The target is a UPF0758 domain-containing protein from an unclassified Wolbachia, and the sequence used may be just one domain of it.

Target sequence: MNNNNNKSKDKNEFREEIERIRQSGGGKALLNHEIVAIFLSVVHGKTQAQAIARRLIDKYSGISKIFSQEMDDLKMVEGVTDDTTAIISCVKNLS

The binder is a nanobody, starting from: QVQLQESGGGLVQAGGSLRLSCAASGSIEGFIFLGWYRQAPGKQRELVAVIVLSFGGAADSVKGRFTISRDNAKNTVYLQMDSLRPEDTAVYYCNAFYLGPGPTRYWGQGTQVTVSS

Here is the predicted structure of the unmutated complex.
Amino acid sequence: MNNNNNKSKDKNEFREEIERIRQSGGGKALLNHEIVAIFLSVVHGKTQAQAIARRLIDKYSGISKIFSQEMDDLKMVEGVTDDTTAIISCVKNLS
Amino acid sequence: QVQLQESGGGLVQAGGSLRLSCAASGSIEGFIFLGWYRQAPGKQRELVAVIVLSFGGAADSVKGRFTISRDNAKNTVYLQMDSLRPEDTAVYYCNAFYLGPGPTRYWGQGTQVTVSS
């Protein structure tokens, strides 16, 4: 197996872990933009995090695609700041 | 309500290492995000590293030098800082974020790290 399969498996485990916590809290399965909004909430207010997350998913169609972007390109999306790219880089670098 | 207390800061030579600790007054297992921020004089506070659920990651600016971890039995979050540089000089803050009805953030008081050349 190549390294791309391992990275996809790690990102799937991250998504599954978030969904597990939501379900133990009585929630429902999370959509990609909801997952992004959760980690953007580290640096943004809830409404702003949701809006930015929707824009990022609408533009890039997936969480792994967001992580493959250069930080300067991400900042072209409305609402994305240096704080936004910092949390994105932390989540991209998760291990 | 959880209280956070940082320790482990100090004066260190460039190239040296420090380990910061963040002791929580209660369980940290219920927090989705645990993190370290830093603020240098005259600069805005910046995120340095985060644990999301069971995974830790460092920001690009410190990737490969800083490692975040936690010990749930001790209710403690750690930041291992290696290959320190003078630009790492800052007050380091521990942060915990509970995602639920009305998300709540908890901050420590900070610990000073000074890296001399």
């Amino acid at each position: 197996m190549n390294n791309n399969n391992n990275k996809s498996k790690d990102k799937n485990e991250f998504r599954e872990e978030i969904e597990r916590i939501r379900q133990s809290g009585g929630g429902k399965a999370l959509l990609n933009h909801e997952i992004v909004a959760i980690f953007l909430s580290v640096v943004h207010g809830k409404t702003q995090a949701q809006a930015i997350a929707r824009r990022l998913i609408d533009k890039y169609s997936g969480i792994s695609k967001i992580f493959s972007q250069e930080m300067d390109d991400l900042k072209m999306v409305e609402g994305v700041t240096d704080d936004t790219t910092a949390i994105i880089s932390c989540v991209k670098n998760l291990s | 309500q959880v209280q956070l207390q940082e320790s482990g800061g100090g004066l260190v030579q460039a190239g040296g290492s420090l380990r910061l600790s963040c002791a929580a007054s209660g369980s940290i297992e219920g927090f989705i995000f645990l993190g370290w921020y830093r603020q240098a004089p005259g600069k805005q506070r910046e995120l340095v590293a985060v644990i999301v659920l069971s995974f830790g990651g460092a920001a690009d600016s410190v990737k490969g030098r800083f490692t975040i971890s936690r010990d749930n039995a001790k209710n403690t979050v750690y930041l291992q800082m290696d290959s320190l540089r003078p630009e790492d000089t800052a007050v380091y803050y521990c942060n915990a974020f509970y995602l639920g009805p009305g998300p709540t953030r908890y901050w420590g008081q900070g610990t000073q790290v000074t890296v001399s050349s």

The site is mostly helical, with hydrophobic residues such as Phe14, Phe39, Val42, Ile87 and Cys90, and it extends to the target's tail at Leu94 and Ser95. Both chains are numbered sequentially, with no antibody numbering scheme. All structures and binding outcomes here are computed, not measured.

The first design changes the binder's Val50 to Ile and Ser54 to Ile, both in CDR2. Val50 rests on target Cys90, while Ser54 grazes Glu17. Relative to the start, the pair seems to strongly disfavor the predicted complex. No reliable pose emerges, so neither mutation can be singled out, and the start remains the current lead.

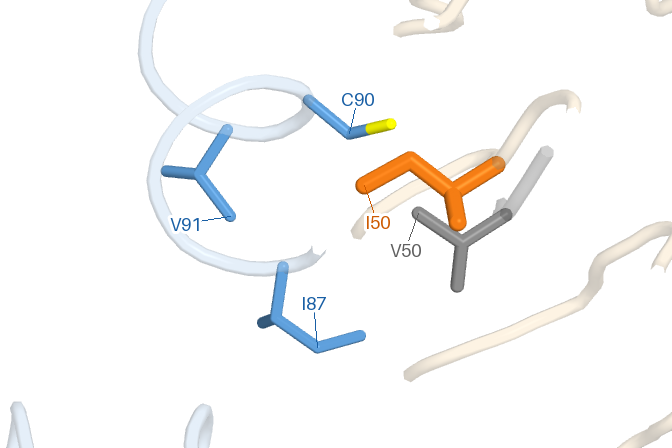
Val50 to Ile near target Ile87, Cys90 and Val91, with the old side chain gray, the new one orange and target residues blue. In every panel, a dashed line is a polar contact in that particular model; the text follows the consensus of the predictions, so the two can differ.

Next come Ser54 to Asp and Phe55 to Met, where the phenylalanine lies against target Glu13 and Leu94. These may render the binder more potent, by prediction, and the design becomes the current lead. Asp54 makes no lasting contact, while Met55 lies on Phe14 and Leu94. A flexible chain may fit between them better than a ring, though either mutation could be responsible.

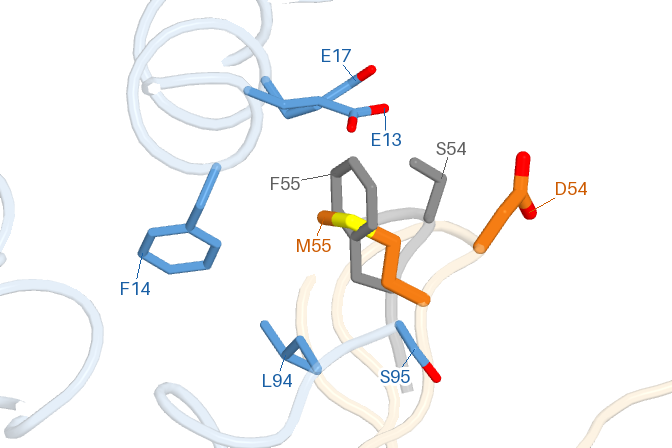
Phe55 to Met and Ser54 to Asp, with target Glu13, Phe14, Glu17, Leu94 and Ser95.

In CDR1, Ile32 leans on target Ile21. If you change Ile32 to Thr, predicted binding goes up, and this mutation is carried forward too. The smaller, more polar threonine has no stable partner on the target, so the contacts don't explain the gain.

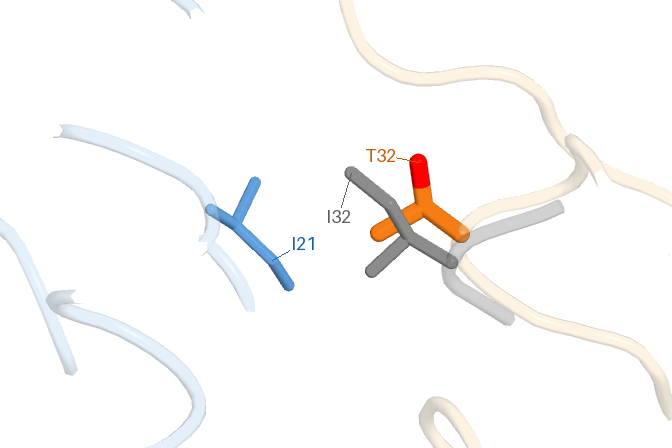
Ile32 to Thr beside target Ile21.

Ala58 to Leu alters a CDR2 residue whose backbone hydrogen-bonds to target Asn93. The mutation likely disfavors the modelled complex severely, and is dropped. There is no trustworthy pose, but with the backbone so close to the target, a leucine may simply not fit.

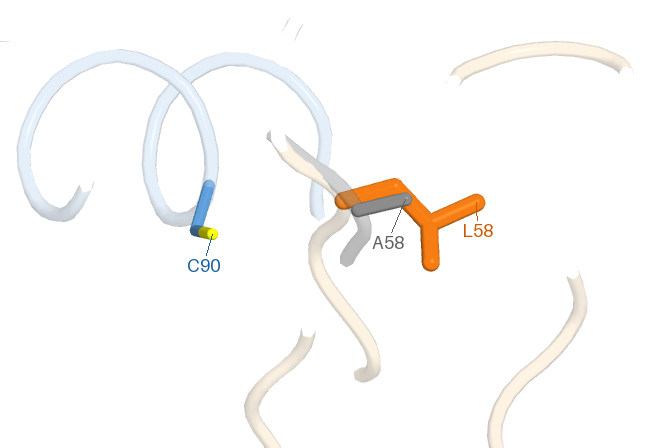
Ala58 to Leu, laid onto the earlier pose, near target Cys90.

Phe33, in CDR1, sits against target Ile38, Phe39 and Val42. If the binder is given Phe33 to Glu, it is expected to bind far worse, so the current lead stands. The model finds no convincing arrangement, plausibly because a charge replaces a ring on a greasy patch.

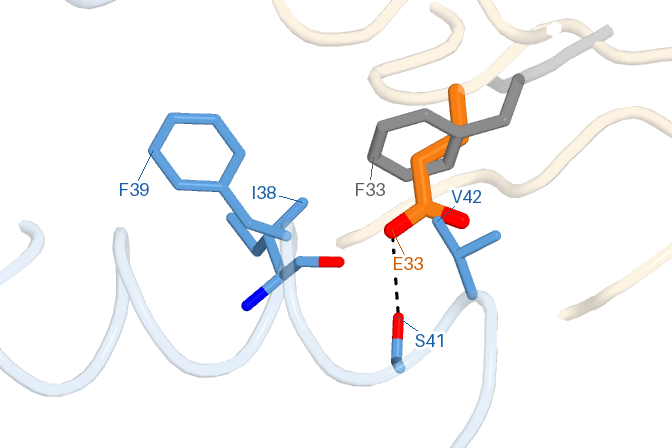
Phe33 to Glu, with target Ile38, Phe39, Ser41 and Val42.

Gly56 in CDR2 makes a backbone-to-backbone hydrogen bond with target Ser95. Against the current lead, Gly56 to Ser seems to heavily disfavor the computed complex, and is discarded. No dependable pose remains. Serine has the same backbone bonding groups, so the trouble may be crowding, or a loop shape that only glycine adopts easily.

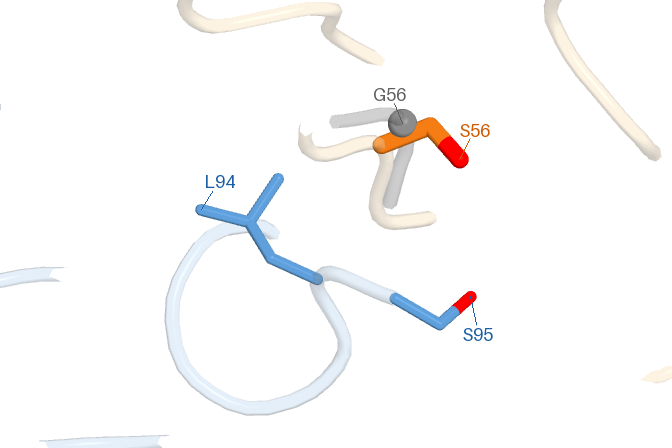
Gly56 to Ser, overlaid on the earlier pose, beside target Leu94 and Ser95.

Gly56 to Leu puts a hydrophobic side chain at that same Ser95 contact. This may render the binder much less potent in the model, and the glycine stays. Again the pose is unresolved, suggesting that the problem is having a side chain at all, whatever its polarity.

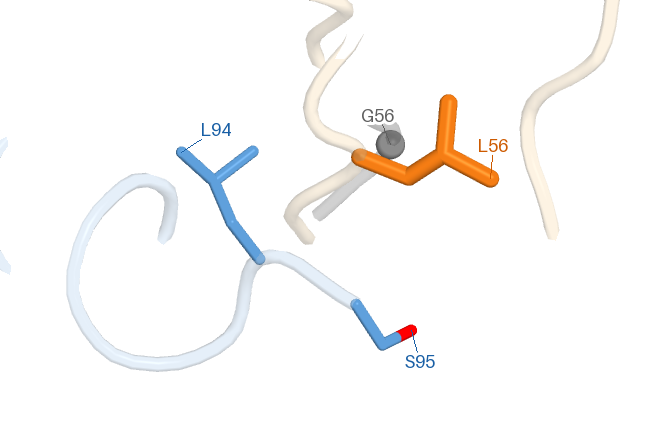
Gly56 to Leu, overlaid on the earlier pose, with target Leu94 and Ser95.

Another design pairs Val50 to Ile with Val52 to Ile in CDR2. In the current lead, Val50 touches target Ile87 and Cys90, and Val52 touches Leu94. If you make both mutations, predicted binding stays about put, and the valines are kept. Ile50 additionally reaches Val42, while Ile52 still meets only Leu94. Since Ile50 is tolerated here, Ile54 looks the likelier culprit in the first design, although the backgrounds differ.

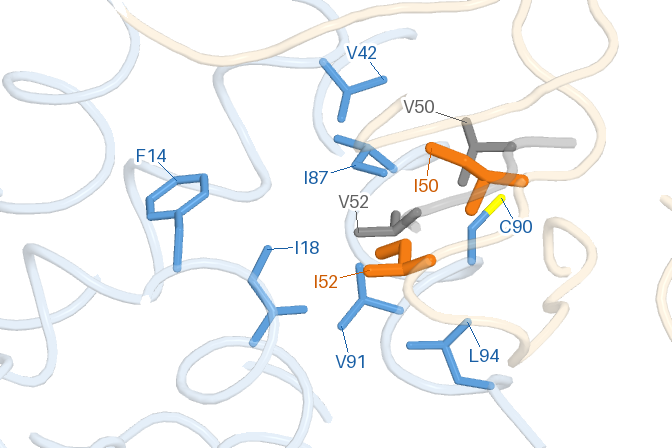
Val50 to Ile and Val52 to Ile, with target residues including Val42, Ile87, Cys90 and Leu94.

Phe33 to Ile comes with Phe97 to Gly in CDR3. The first ring covers target Ile38, Phe39 and Val42, the second Ser41 and Val42. Together the mutations likely disfavor the predicted complex by a wide margin, and neither is retained. Ile33 keeps only Val42, Gly97 holds nothing steadily, and the binder shifts, parting its Val52 from target Leu94. Removing both rings probably leaves too little to cover the Val42 patch.

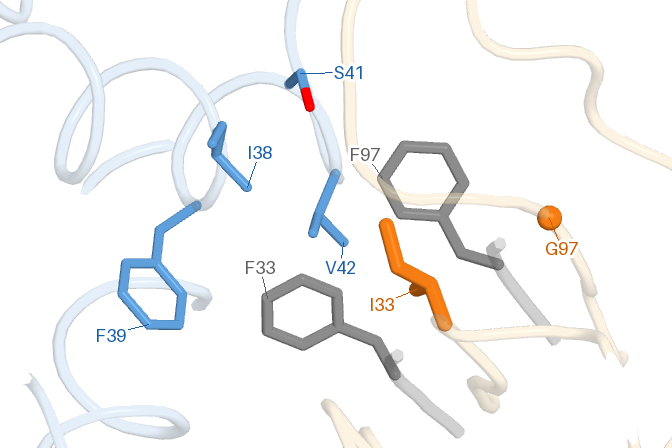
Phe33 to Ile and Phe97 to Gly, facing target Ile38, Phe39, Ser41 and Val42.

Gly56 to His is combined with Arg105 to Val. The glycine bonds to target Ser95, while the CDR3 arginine rests on Val42 and hydrogen-bonds to the backbone of Ser41 and Val42. Given these, the binder is predicted to bind far worse, leaving the current lead unchanged. No credible pose results. Valine cannot supply arginine's hydrogen bonds, but losing Gly56 could be enough on its own.

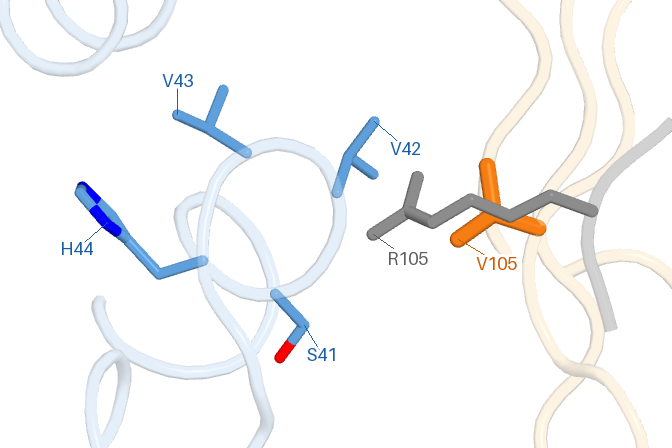
Arg105 to Val, with target Ser41, Val42, Val43 and His44.

Back in CDR2, a design makes Val52 to Leu and Leu53 to Gly. Val52 touches target Leu94, and Leu53 by now has no consistent contact. The pair seems to favor the modelled complex, and this becomes the current lead. Leu52 reaches Phe14, Glu17 and Ile18 as well as Leu94, while Gly53 just brushes Glu17. The pose shifts, bringing binder Thr32 onto target Ile21, Met55 onto Glu13, and Arg105 into a hydrogen bond with the His44 backbone. Leucine may fill the hydrophobic space better while glycine lets the loop settle, but their contributions cannot be separated.

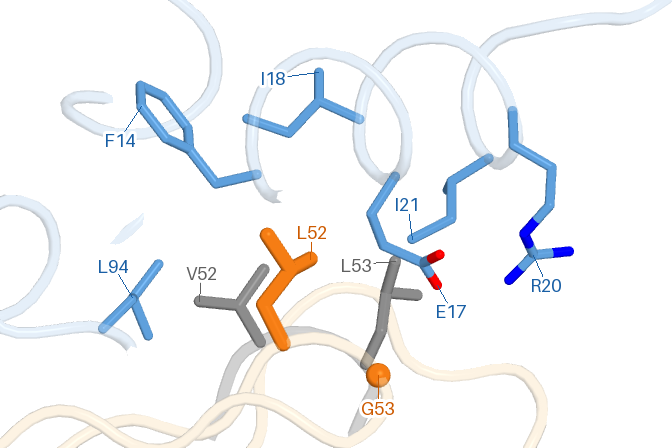
Val52 to Leu and Leu53 to Gly, with target residues including Phe14, Glu17, Ile18 and Leu94.

Val50 to Ala is tried with Gly57 to Leu. The valine contacts target Ile87 and Cys90, and the CDR2 glycine skims Cys90, Asn93 and Leu94. These may render the binder far less potent, as computed, and are set aside. With no settled pose to inspect, lost packing at 50 and crowding at 57 are both plausible.

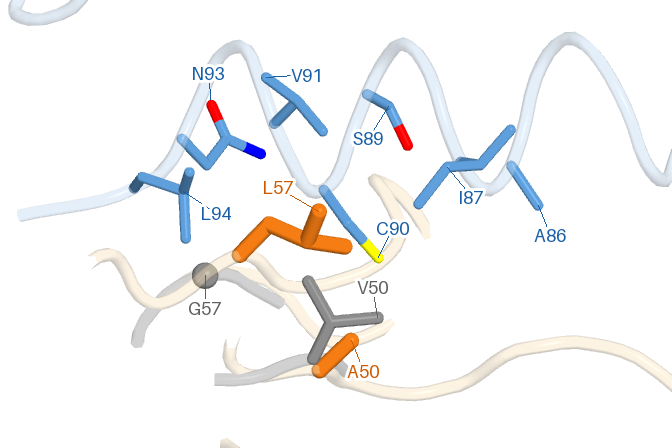
Val50 to Ala and Gly57 to Leu, laid onto the earlier pose, near target Ile87, Cys90, Asn93 and Leu94.

Leu52 to Ala and Arg105 to Glu alter the residue against target Phe14, Glu17, Ile18 and Leu94, and the one bonded to the backbone of Ser41, Val42 and His44. If you make both, predicted binding drops steeply, so the current lead holds. The binder docks differently, with Ala52 only grazing Ile87, Cys90, Val91 and Leu94, and Glu105 grazing Leu30. Alanine lacks leucine's reach and glutamate cannot donate to backbone carbonyls, so two anchors probably go at once.

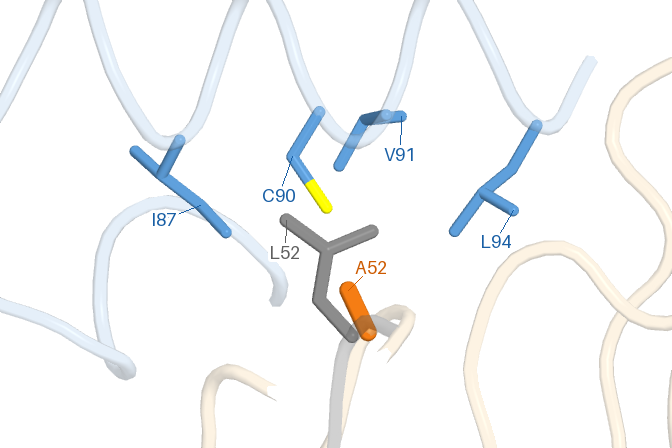
Leu52 to Ala, with the old binder laid onto the new pose, near target Ile87, Cys90, Val91 and Leu94.

Phe33 to Trp is paired with Gly56 to Lys. Phe33 now contacts target Phe39 and Val42, and Gly56 still bonds to Ser95. The combination likely disfavors the predicted complex greatly, and is not adopted. No clear pose forms, as with every other replacement of Gly56, so this says little about tryptophan itself.

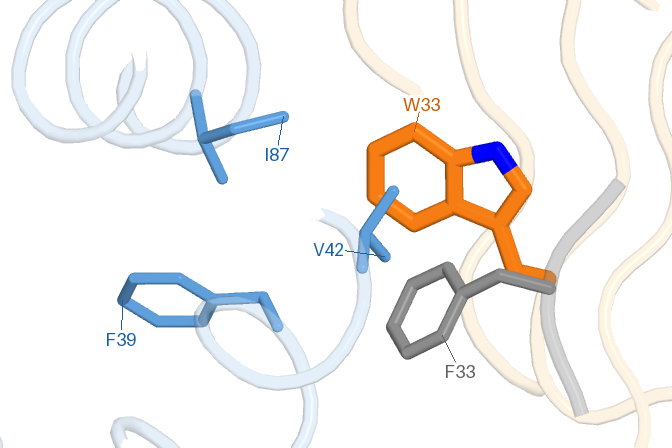
Phe33 to Trp, with target Phe39, Val42 and Ile87.

Phe33 to Tyr, alone, adds a hydroxyl to the ring facing target Phe39 and Val42. With it, the binder is expected to bind worse, and phenylalanine stays. Tyr33 keeps Val42 but loses Phe39. Elsewhere, binder Leu52 leaves target Leu94, and Arg105 gives up its His44 bond while gaining contact with Val42. The hydroxyl probably sits poorly in this nonpolar spot and nudges the interface.

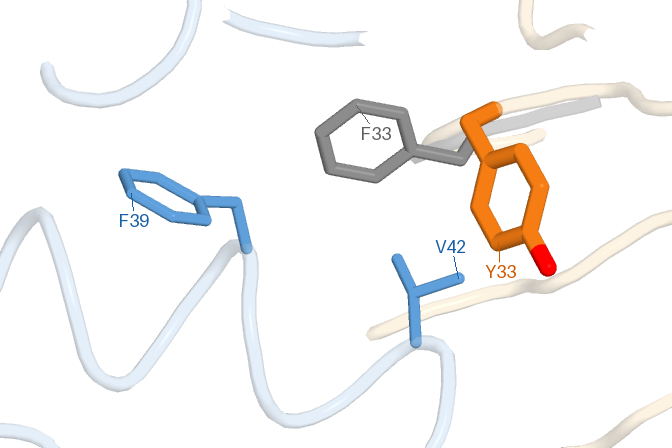
Phe33 to Tyr beside target Phe39 and Val42.

Val50 to Trp comes with Leu99 to Val in CDR3. Val50 sits on target Ile87 and Cys90, and Leu99 on Ile38. Relative to the current lead, these seem to sharply disfavor the computed complex, and are rejected. No reliable pose is found. Tryptophan may overfill its space, or the shorter valine may miss Ile38.

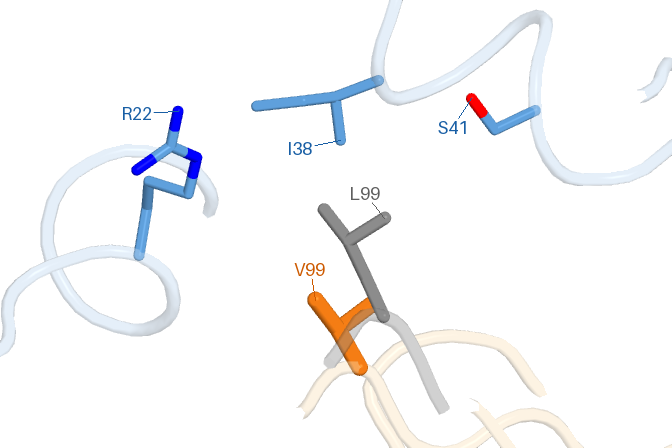
Leu99 to Val, overlaid on the earlier pose, with target Arg22, Ile38 and Ser41.

The best design overall therefore carries Ile32 to Thr, Val52 to Leu, Leu53 to Gly, Ser54 to Asp and Phe55 to Met. It is predicted to bind far better than the start, with a confidently modelled interface.

Final sequence: QVQLQESGGGLVQAGGSLRLSCAASGSIEGFTFLGWYRQAPGKQRELVAVILGDMGGAADSVKGRFTISRDNAKNTVYLQMDSLRPEDTAVYYCNAFYLGPGPTRYWGQGTQVTVSS

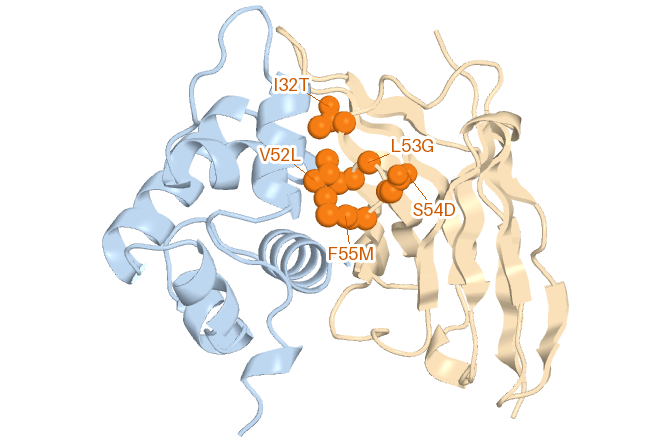
The whole final complex, with the target pale blue, the binder pale orange and side chains that differ from the start as orange spheres.

For this target, the predictions favor hydrophobic side chains of well-matched size. Binder Phe33 and Phe97 cover the patch around target Val42, with Leu99 on Ile38. Val50 (or Ile) and framework Leu47 cover Ile87 and Cys90, while Leu52 and Met55 gather around Phe14 and Leu94. Position 32 does well with a small threonine.

The favored polar contacts often involve backbone. Binder Gly56 pairs with target Ser95, Ala58 with Asn93, and Arg105 with Ser41, Val42 and His44. Framework Asp60 forms a salt bridge to Lys92 and, like Lys63, bonds to Asn93, though neither binder residue was varied.

The predictions argue most clearly against any side chain at 56, bulk at 58, and a negative charge or hydroxyl at 33. Shrinking 52 or 97, enlarging 57, making 50 much larger or smaller, and replacing Arg105 also look risky, but were tried only alongside other mutations.